Biochemist: The target is a DUF4442 domain-containing protein from a Gammaproteobacteria bacterium: MLPAGATLFSLFLGWYAPYSGTIRARLEALEPGFARVVLRDRRGVRNHLKSIHAIALINLGEIATGLAVLSTLPGNMRGIVLGLNAEYLKKARGKLTASAKFELPAKIDDNTPCQARTDIVDEAGEVVAIIRADWLIGYKKQL

The starting nanobody, numbered sequentially, is: DVQLVESGGGLVQPGGSLRLSCAASESPEALRVLAWYRQGPGEQRELVAVILMGFKPKYADSVKGRFTISRDNAKNMVYLLMSNLRPEDTAVYYCNRLGMPPWGQGTQVTVSS

This is the structural model for those sequences.
Amino acid sequence: MLPAGATLFSLFLGWYAPYSGTIRARLEALEPGFARVVLRDRRGVRNHLKSIHAIALINLGEIATGLAVLSTLPGNMRGIVLGLNAEYLKKARGKLTASAKFELPAKIDDNTPCQARTDIVDEAGEVVAIIRADWLIGYKKQL
Amino acid sequence: DVQLVESGGGLVQPGGSLRLSCAASESPEALRVLAWYRQGPGEQRELVAVILMGFKPKYADSVKGRFTISRDNAKNMVYLLMSNLRPEDTAVYYCNRLGMPPWGQGTQVTVSS
Repeated sequence: MLPAGATLFSLFLGWYAPYSGTIRARLEALEPGFARVVLRDRRGVRNHLKSIHAIALINLGEIATGLAVLSTLPGNMRGIVLGLNAEYLKKARGKLTASAKFELPAKIDDNTPCQARTDIVDEAGEVVAIIRADWLIGYKKQL
Repeated sequence: DVQLVESGGGLVQPGGSLRLSCAASESPEALRVLAWYRQGPGEQRELVAVILMGFKPKYADSVKGRFTISRDNAKNMVYLLMSNLRPEDTAVYYCNRLGMPPWGQGTQVTVSS
């Protein structure tokens, strides 16, 4: 009785980006400039204190912010992530949700820096981590 | 909700070609992050090809070299060109945003042996 969409996103992720597939994130929403991705608390993503590993959290944020950027990027543009920054605010346990919004900058030249952000929340609605992805976007053939 | 509509399927002989089309009903931006999946008789839905805007397309090993995914920005269409078709390519083909419901009706491709 699993929703086919949730299973098939995990298949895509493990196929397309094998490292990122290891956290077995599930996609809940994807619209232009928006993504919501969920991480389930399981042994494979836990640290030695039975909280969700800091690296799993930054990977979750990378997936959510990356999908938000890529879902709005015009066909004549490309982008690369240049940095990932994390602030860890609370021990992360249980189901975690990363929602990311991204809007293209108003002015874009050959190499335009921009940022996508997600506040990862737990089941209580409390922010456990803030993940920022620094992007460089521009026209194809110039990055 | 974004609805993607598949078309272009049909009956073809082994070795033949078909071009499948994917159109968005409400928003052409829905085609920026797109995968083709297929489901054969009695099988689970499997990934065939992915196009993420700004990146080279990626293909399942079983179709690599025979299938080409492309985008026509002027028409806001994504295509799957299938060449050298084999009986095992018989399936309903779906275009979808990386596995997210809702799914379209799909388009049937039948390769007669």

Structural biologist: Every structure and outcome here reflects a computed view of the interface, not a laboratory measurement.

Biochemist: My first claim is that the variant with p.Phe55Gln and p.Gly99Tyr is a better predicted binder than the start. Agree or disagree?

Structural biologist: Disagree; it is predicted to bind worse. Originally, Phe55 in the binder's CDR2 rests against target Leu70, while Gly99 in CDR3 grazes the stretch around target Leu8 and Phe9. The variant cannot be placed reliably, and neither swap can be blamed alone.

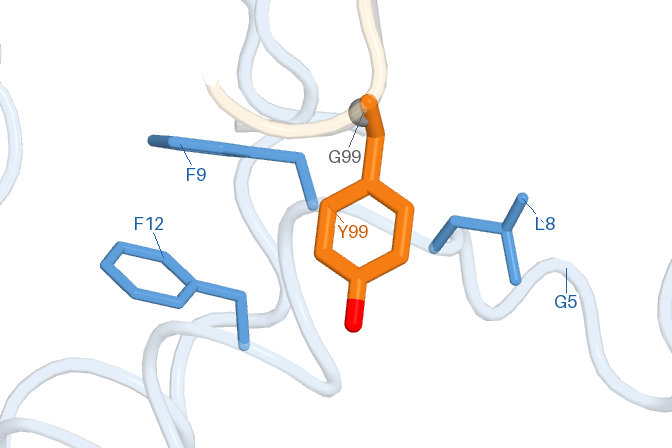
The p.Gly99Tyr swap, old residue in gray and new in orange, with target Gly5, Leu8, Phe9 and Phe12 in blue. In every panel, a dashed line is a polar contact in that particular model; the text follows the consensus of the predictions, so the two can differ.

Biochemist: Does predicted binding survive p.Arg32Val with p.Lys58Ile intact?

Structural biologist: No, it weakens. Arg32 in CDR1 normally hydrogen-bonds to the target backbone at Leu73, and Lys58 in CDR2 does so at Trp15 and Tyr16. Neither new side chain can donate such bonds, which may matter, but the resulting pose is uncertain.

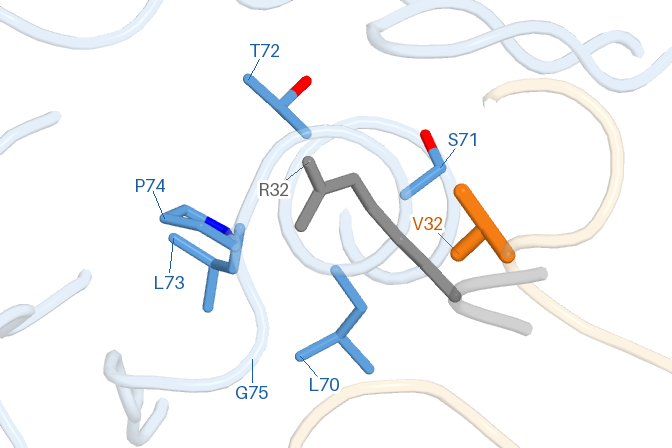
The p.Arg32Val swap beside target Leu70 through Gly75.

Biochemist: Frankly, is p.Leu98Phe with p.Pro101Thr bad news?

Structural biologist: Yes, predicted binding suffers. In the starting CDR3, Leu98 meets target Phe9 and Phe12, and Pro101 meets target Gly5. Without a dependable model of the variant, the cause stays open.

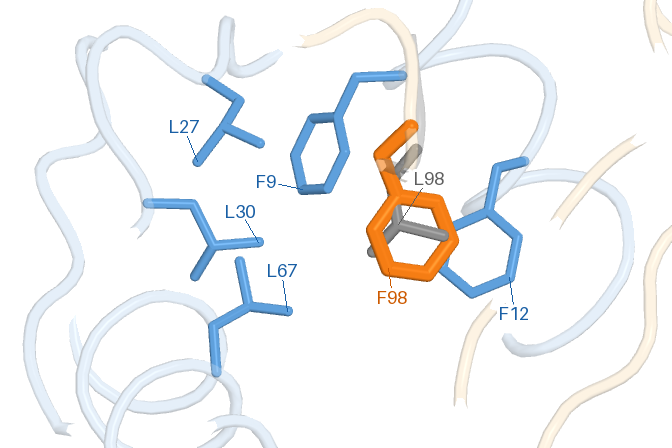
The p.Leu98Phe swap with target Phe9, Phe12, Leu27, Leu30 and Leu67.

Biochemist: With p.Arg32Met, does the binder become less sticky?

Structural biologist: Yes, less sticky in the prediction. Arginine lies along target Ser71, Thr72 and Leu73. Methionine is also long and flexible, so the loss of the charged, hydrogen-bonding tip may be responsible, though no trustworthy pose confirms it.

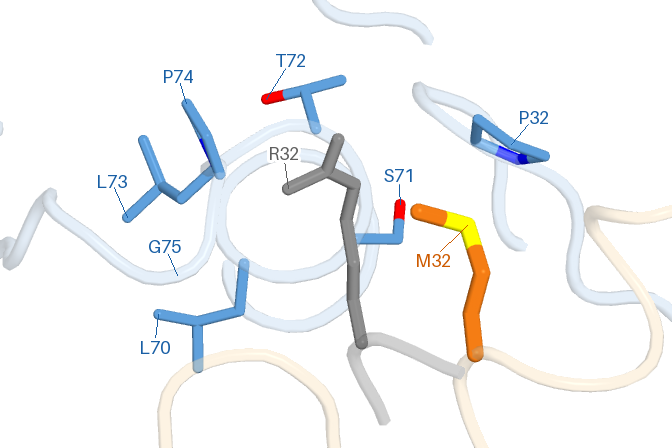
The p.Arg32Met swap near target Pro32 and Leu70 through Gly75.

Biochemist: Suppose I claim p.Met100Leu beats the starting design. Do you agree?

Structural biologist: I agree, it is predicted to bind better. This CDR3 position keeps its contacts with target Leu27, Glu28 and Ala29 and adds Leu30. Branched leucine probably fits that strand more snugly. This becomes the best design so far.

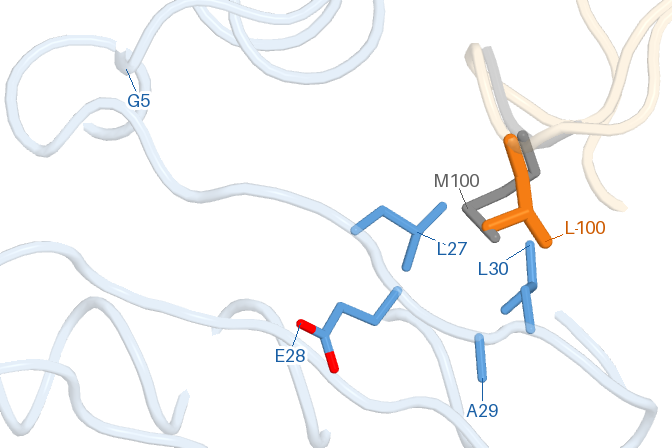
The p.Met100Leu swap alongside target Leu27 through Leu30.

Biochemist: Does modelled binding come through p.Gly99Pro intact?

Structural biologist: No, it weakens sharply. Glycine only brushes target Leu8 and Phe9, but its small size or backbone freedom may be what the loop needs. That is an inference, since the variant has no reliable placement.

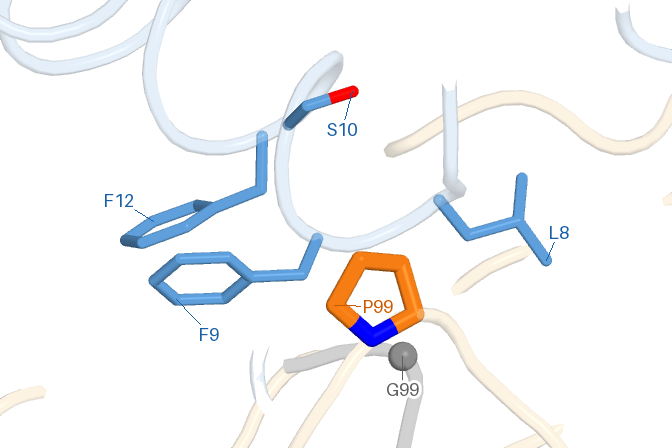
The p.Gly99Pro swap overlaid on the earlier design's pose, near target Leu8, Phe9, Ser10 and Phe12.

Biochemist: Is p.Met53Ser bad news?

Structural biologist: No, good news: predicted binding rises greatly. Methionine in CDR2 lies against target Leu73, Pro74 and Gly75. Serine still touches Leu73 and hydrogen-bonds to the backbone of Leu73 and Pro74, so a small hydroxyl seems to suit this loop's exposed backbone. Binder Lys58 loses its bond to target Tyr16, but the swap carries forward.

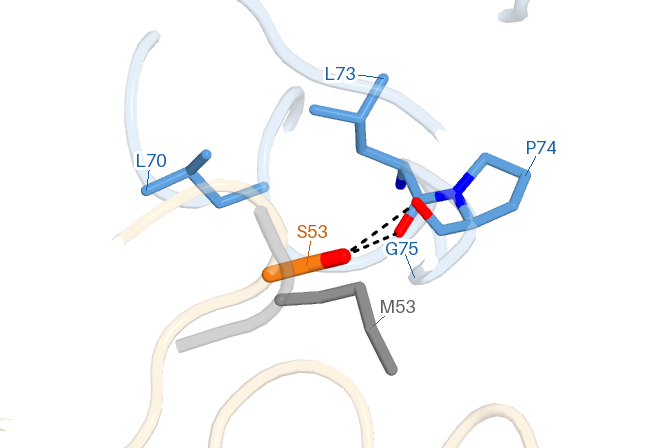
The p.Met53Ser swap with target Leu70, Leu73, Pro74 and Gly75.

Biochemist: Do p.Leu52Pro and p.Ser53Glu together make the binder less sticky?

Structural biologist: Yes, far less, as computed. They replace the leucine touching target Tyr16 and the serine bonded to the target backbone. Proline might distort CDR2, or glutamate might be too long, but the pose is too uncertain to tell.

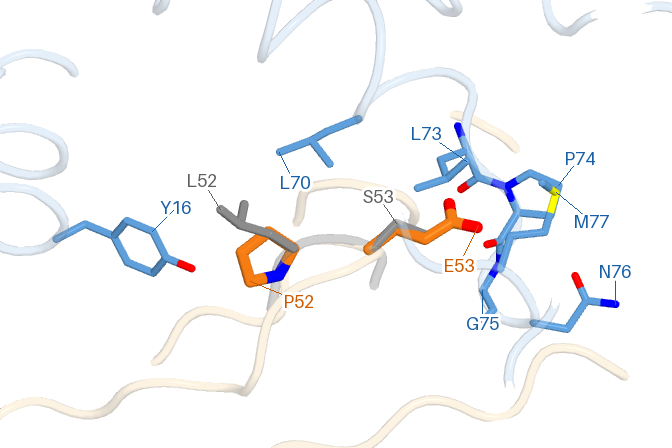
The p.Leu52Pro and p.Ser53Glu swaps overlaid on the earlier design's pose, near target Tyr16, Leu70 and Leu73 through Met77.

Biochemist: I claim p.Val33Leu with p.Gly54Leu beats the best design so far. Agree or disagree?

Structural biologist: Agree, it is predicted to bind better, and both swaps stay. In CDR1, Leu33 keeps valine's contacts with target Leu30, Leu70 and Ser71 and also reaches Leu67. In CDR2, Gly54 hardly meets the target, whereas Leu54 nestles against its Leu70, Leu73, Met77 and Arg78. Binder Ser53 also gains packing and a backbone hydrogen bond at target Leu70. Burying more nonpolar surface probably helps, though the credit cannot be divided.

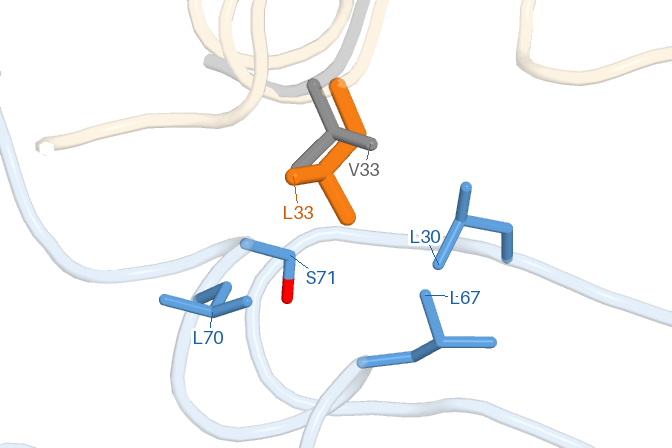
The p.Val33Leu swap among target Leu30, Leu67, Leu70 and Ser71.

Biochemist: Does predicted binding survive p.Phe55Ser intact?

Structural biologist: No, it drops steeply. Serine hydrogen-bonds to target Tyr16 but gives up the ring's contact with Leu70, and binder Leu33, Ser53 and Leu54 each lose some existing packing. The polar bond apparently cannot replace that hydrophobic cover.

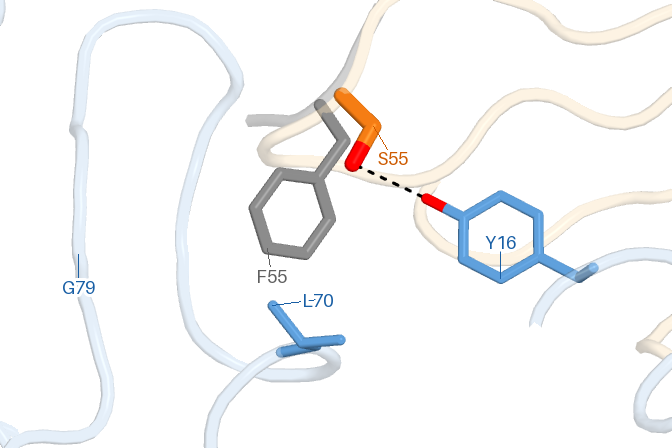
The p.Phe55Ser swap with target Tyr16, Leu70 and Gly79.

Biochemist: Does p.Leu33Glu spell trouble?

Structural biologist: Yes, predicted binding suffers badly. Glutamate keeps target Leu70 but loses Leu30, Leu67 and Ser71. A charge is probably costly to bury among those leucines.

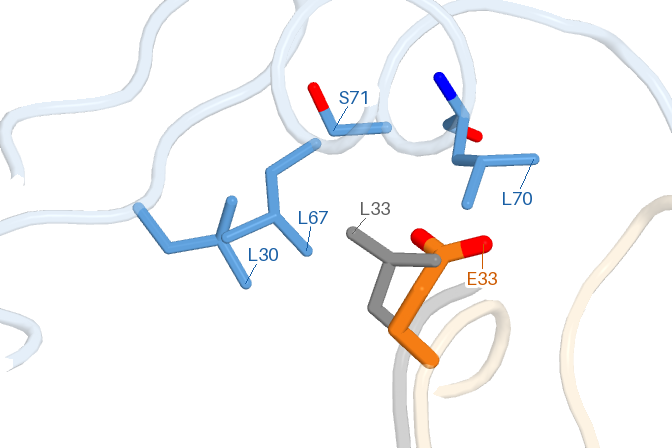
The p.Leu33Glu swap facing target Leu30, Leu67, Leu70 and Ser71.

Biochemist: With p.Phe55Val and p.Leu98Phe, is the binder less sticky?

Structural biologist: Yes, much less in the model. Binder Val55 touches target Tyr16 instead of Leu70, while binder Phe98 keeps leucine's partners, target Phe9 and Phe12. Losing Leu70 echoes p.Phe55Ser, but the bulkier ring at 98 could also contribute.

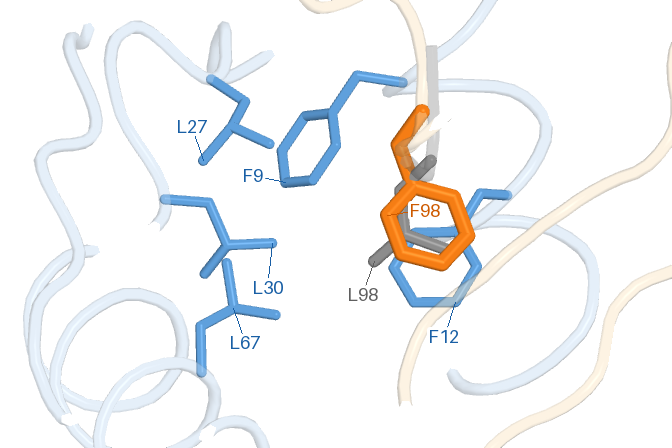
The p.Leu98Phe swap near target Phe9, Phe12, Leu27, Leu30 and Leu67.

Biochemist: Say p.Tyr59Trp with p.Gly99Ser improves on the best design so far. Do you agree?

Structural biologist: I disagree; it is expected to bind worse. Either ring at CDR2 position 59 merely skims target Trp15. Binder Ser99 now presses on target Leu8 and Phe9 and bonds to the Leu8 backbone, but framework Tyr37 and Arg45 lose their hold on Leu8. That may be a poor trade, although the swaps are not separated.

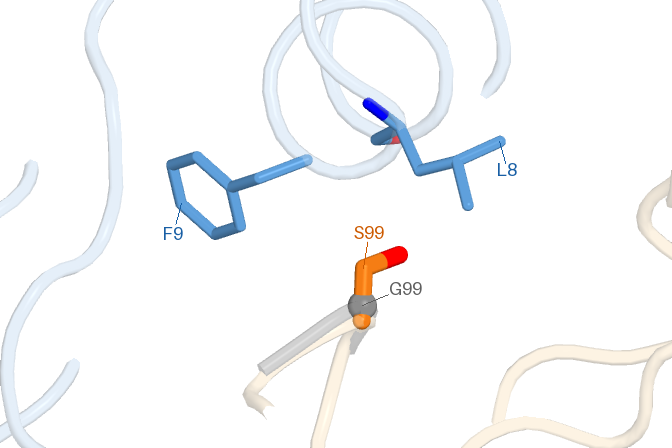
The p.Gly99Ser swap beside target Leu8 and Phe9.

Biochemist: Is computed binding intact after p.Leu33Asp?

Structural biologist: No, it weakens greatly. Where leucine fills the patch around target Leu30, Leu67 and Leu70, short, charged aspartate makes no consistent contact. New bonds from binder Arg32 to the target backbone evidently do not compensate.

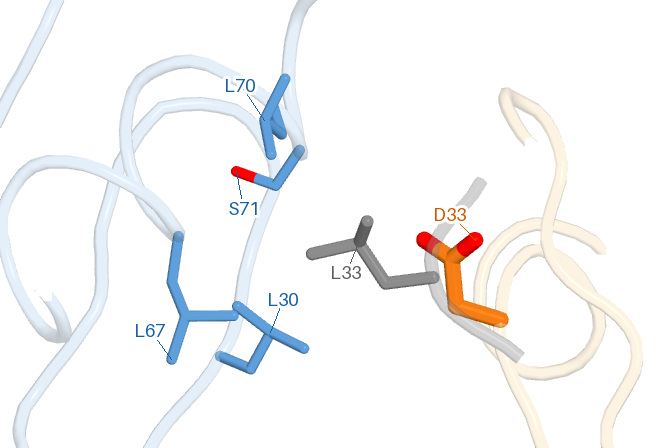
The p.Leu33Asp swap with target Leu30, Leu67, Leu70 and Ser71.

Biochemist: And is p.Leu33Trp bad news?

Structural biologist: Yes, predicted binding suffers. Tryptophan keeps all of leucine's partners, but binder Arg32 loses target Thr72 and Pro74, and binder Ser53 loses its bond to target Leu70. The large ring may suit the patch chemically while crowding its neighbours.

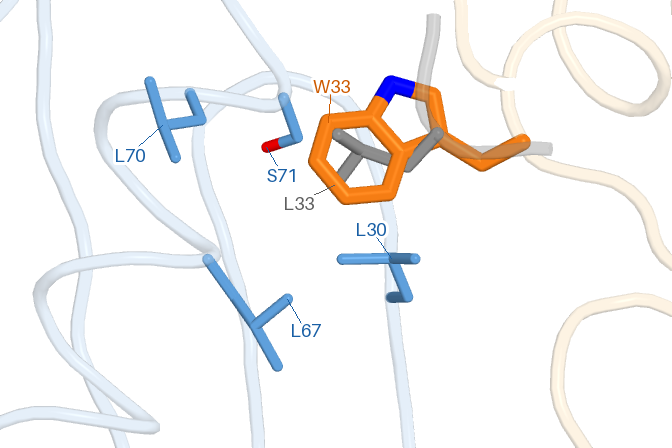
The p.Leu33Trp swap among target Leu30, Leu67, Leu70 and Ser71.

Biochemist: Does p.Leu33Tyr leave the binder less sticky?

Structural biologist: Yes, far less, by prediction. Tyrosine touches target Leu70 and Ser71 and bonds to the Leu70 backbone, but abandons Leu30 and Leu67. Its rigid, polar-tipped ring seems a poor match for the patch.

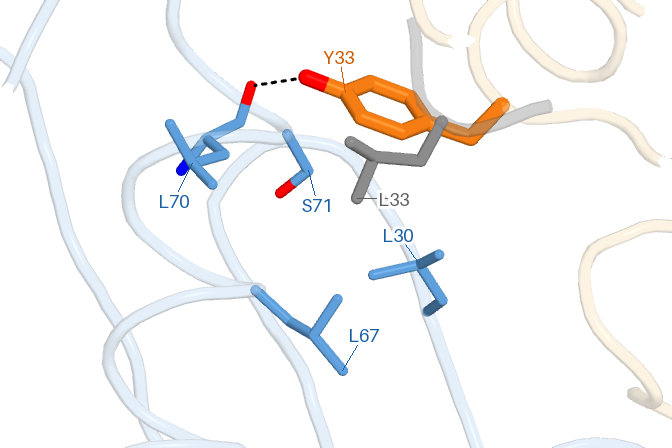
The p.Leu33Tyr swap near target Leu30, Leu67, Leu70 and Ser71.

Biochemist: I claim p.Gly99Glu outdoes the best design so far. Agree or disagree?

Structural biologist: Disagree; it is predicted to bind far worse. Glutamate turns glycine's light touch on target Leu8 and Phe9 into packing and bonds to the Phe9 backbone. Framework Tyr37 and Arg45 again lose Leu8, suggesting that a side chain here displaces more useful contacts.

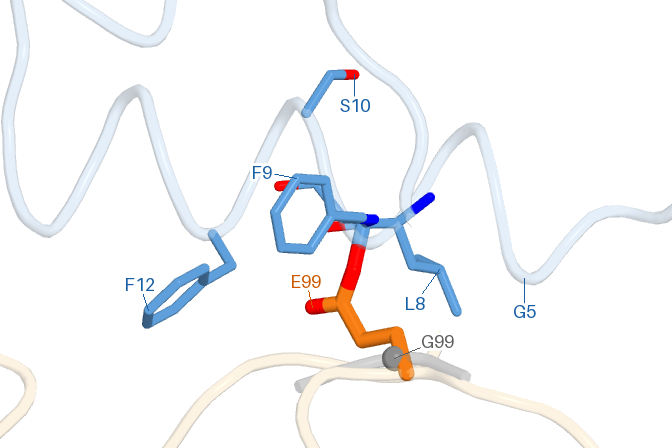
The p.Gly99Glu swap with target Gly5, Leu8, Phe9, Ser10 and Phe12.

Biochemist: Does predicted binding survive p.Leu33Ser intact?

Structural biologist: No, it falls heavily. Of leucine's partners, serine only grazes target Leu70. It is probably too small and polar to cover the patch.

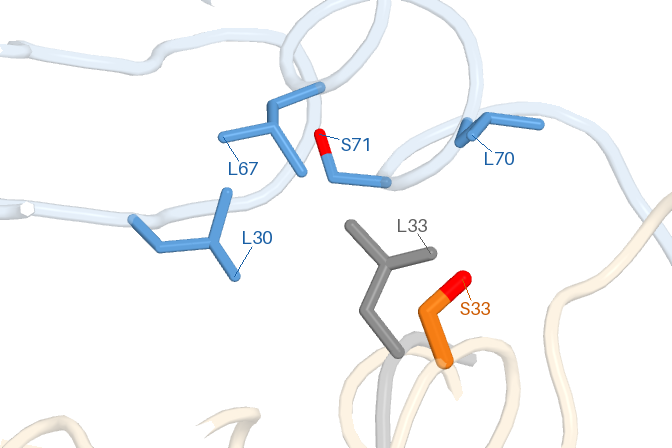
The p.Leu33Ser swap facing target Leu30, Leu67, Leu70 and Ser71.

Biochemist: Which design is best overall?

Structural biologist: The one carrying p.Val33Leu, p.Met53Ser, p.Gly54Leu and p.Met100Leu, which has a confidently modelled interface and is predicted to bind far better than the start: DVQLVESGGGLVQPGGSLRLSCAASESPEALRLLAWYRQGPGEQRELVAVILSLFKPKYADSVKGRFTISRDNAKNMVYLLMSNLRPEDTAVYYCNRLGLPPWGQGTQVTVSS

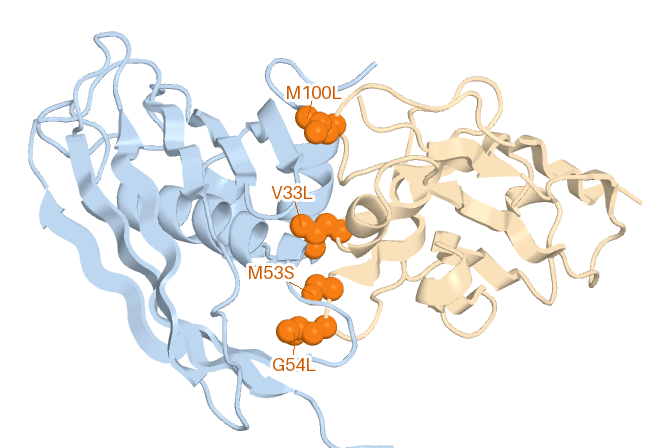
The whole final complex, target in pale blue and binder in pale orange, with side chains that differ from the start as orange spheres.

Biochemist: So what does this target want from a binder?

Structural biologist: The predictions favor well-fitted hydrophobic side chains. Binder Leu33, Leu54 and Phe55 gather around target Leu70, and binder Leu100 lies along the target strand from Leu27 to Leu30. Binder Leu47, Val50, Leu52 and Leu98 cover the target's aromatic Phe9, Phe12, Trp15 and Tyr16, though no variant tests them singly.

Polar groups are favored where they meet target backbone, most clearly the small serine at binder position 53. The predictions also favor keeping binder Arg32, and Gly99, which seems to leave room for the framework to hold target Leu8. They argue against charged, polar or oversized residues at binder position 33, removing the ring at 55, and adding a side chain at 99, even when the swap brings a new hydrogen bond.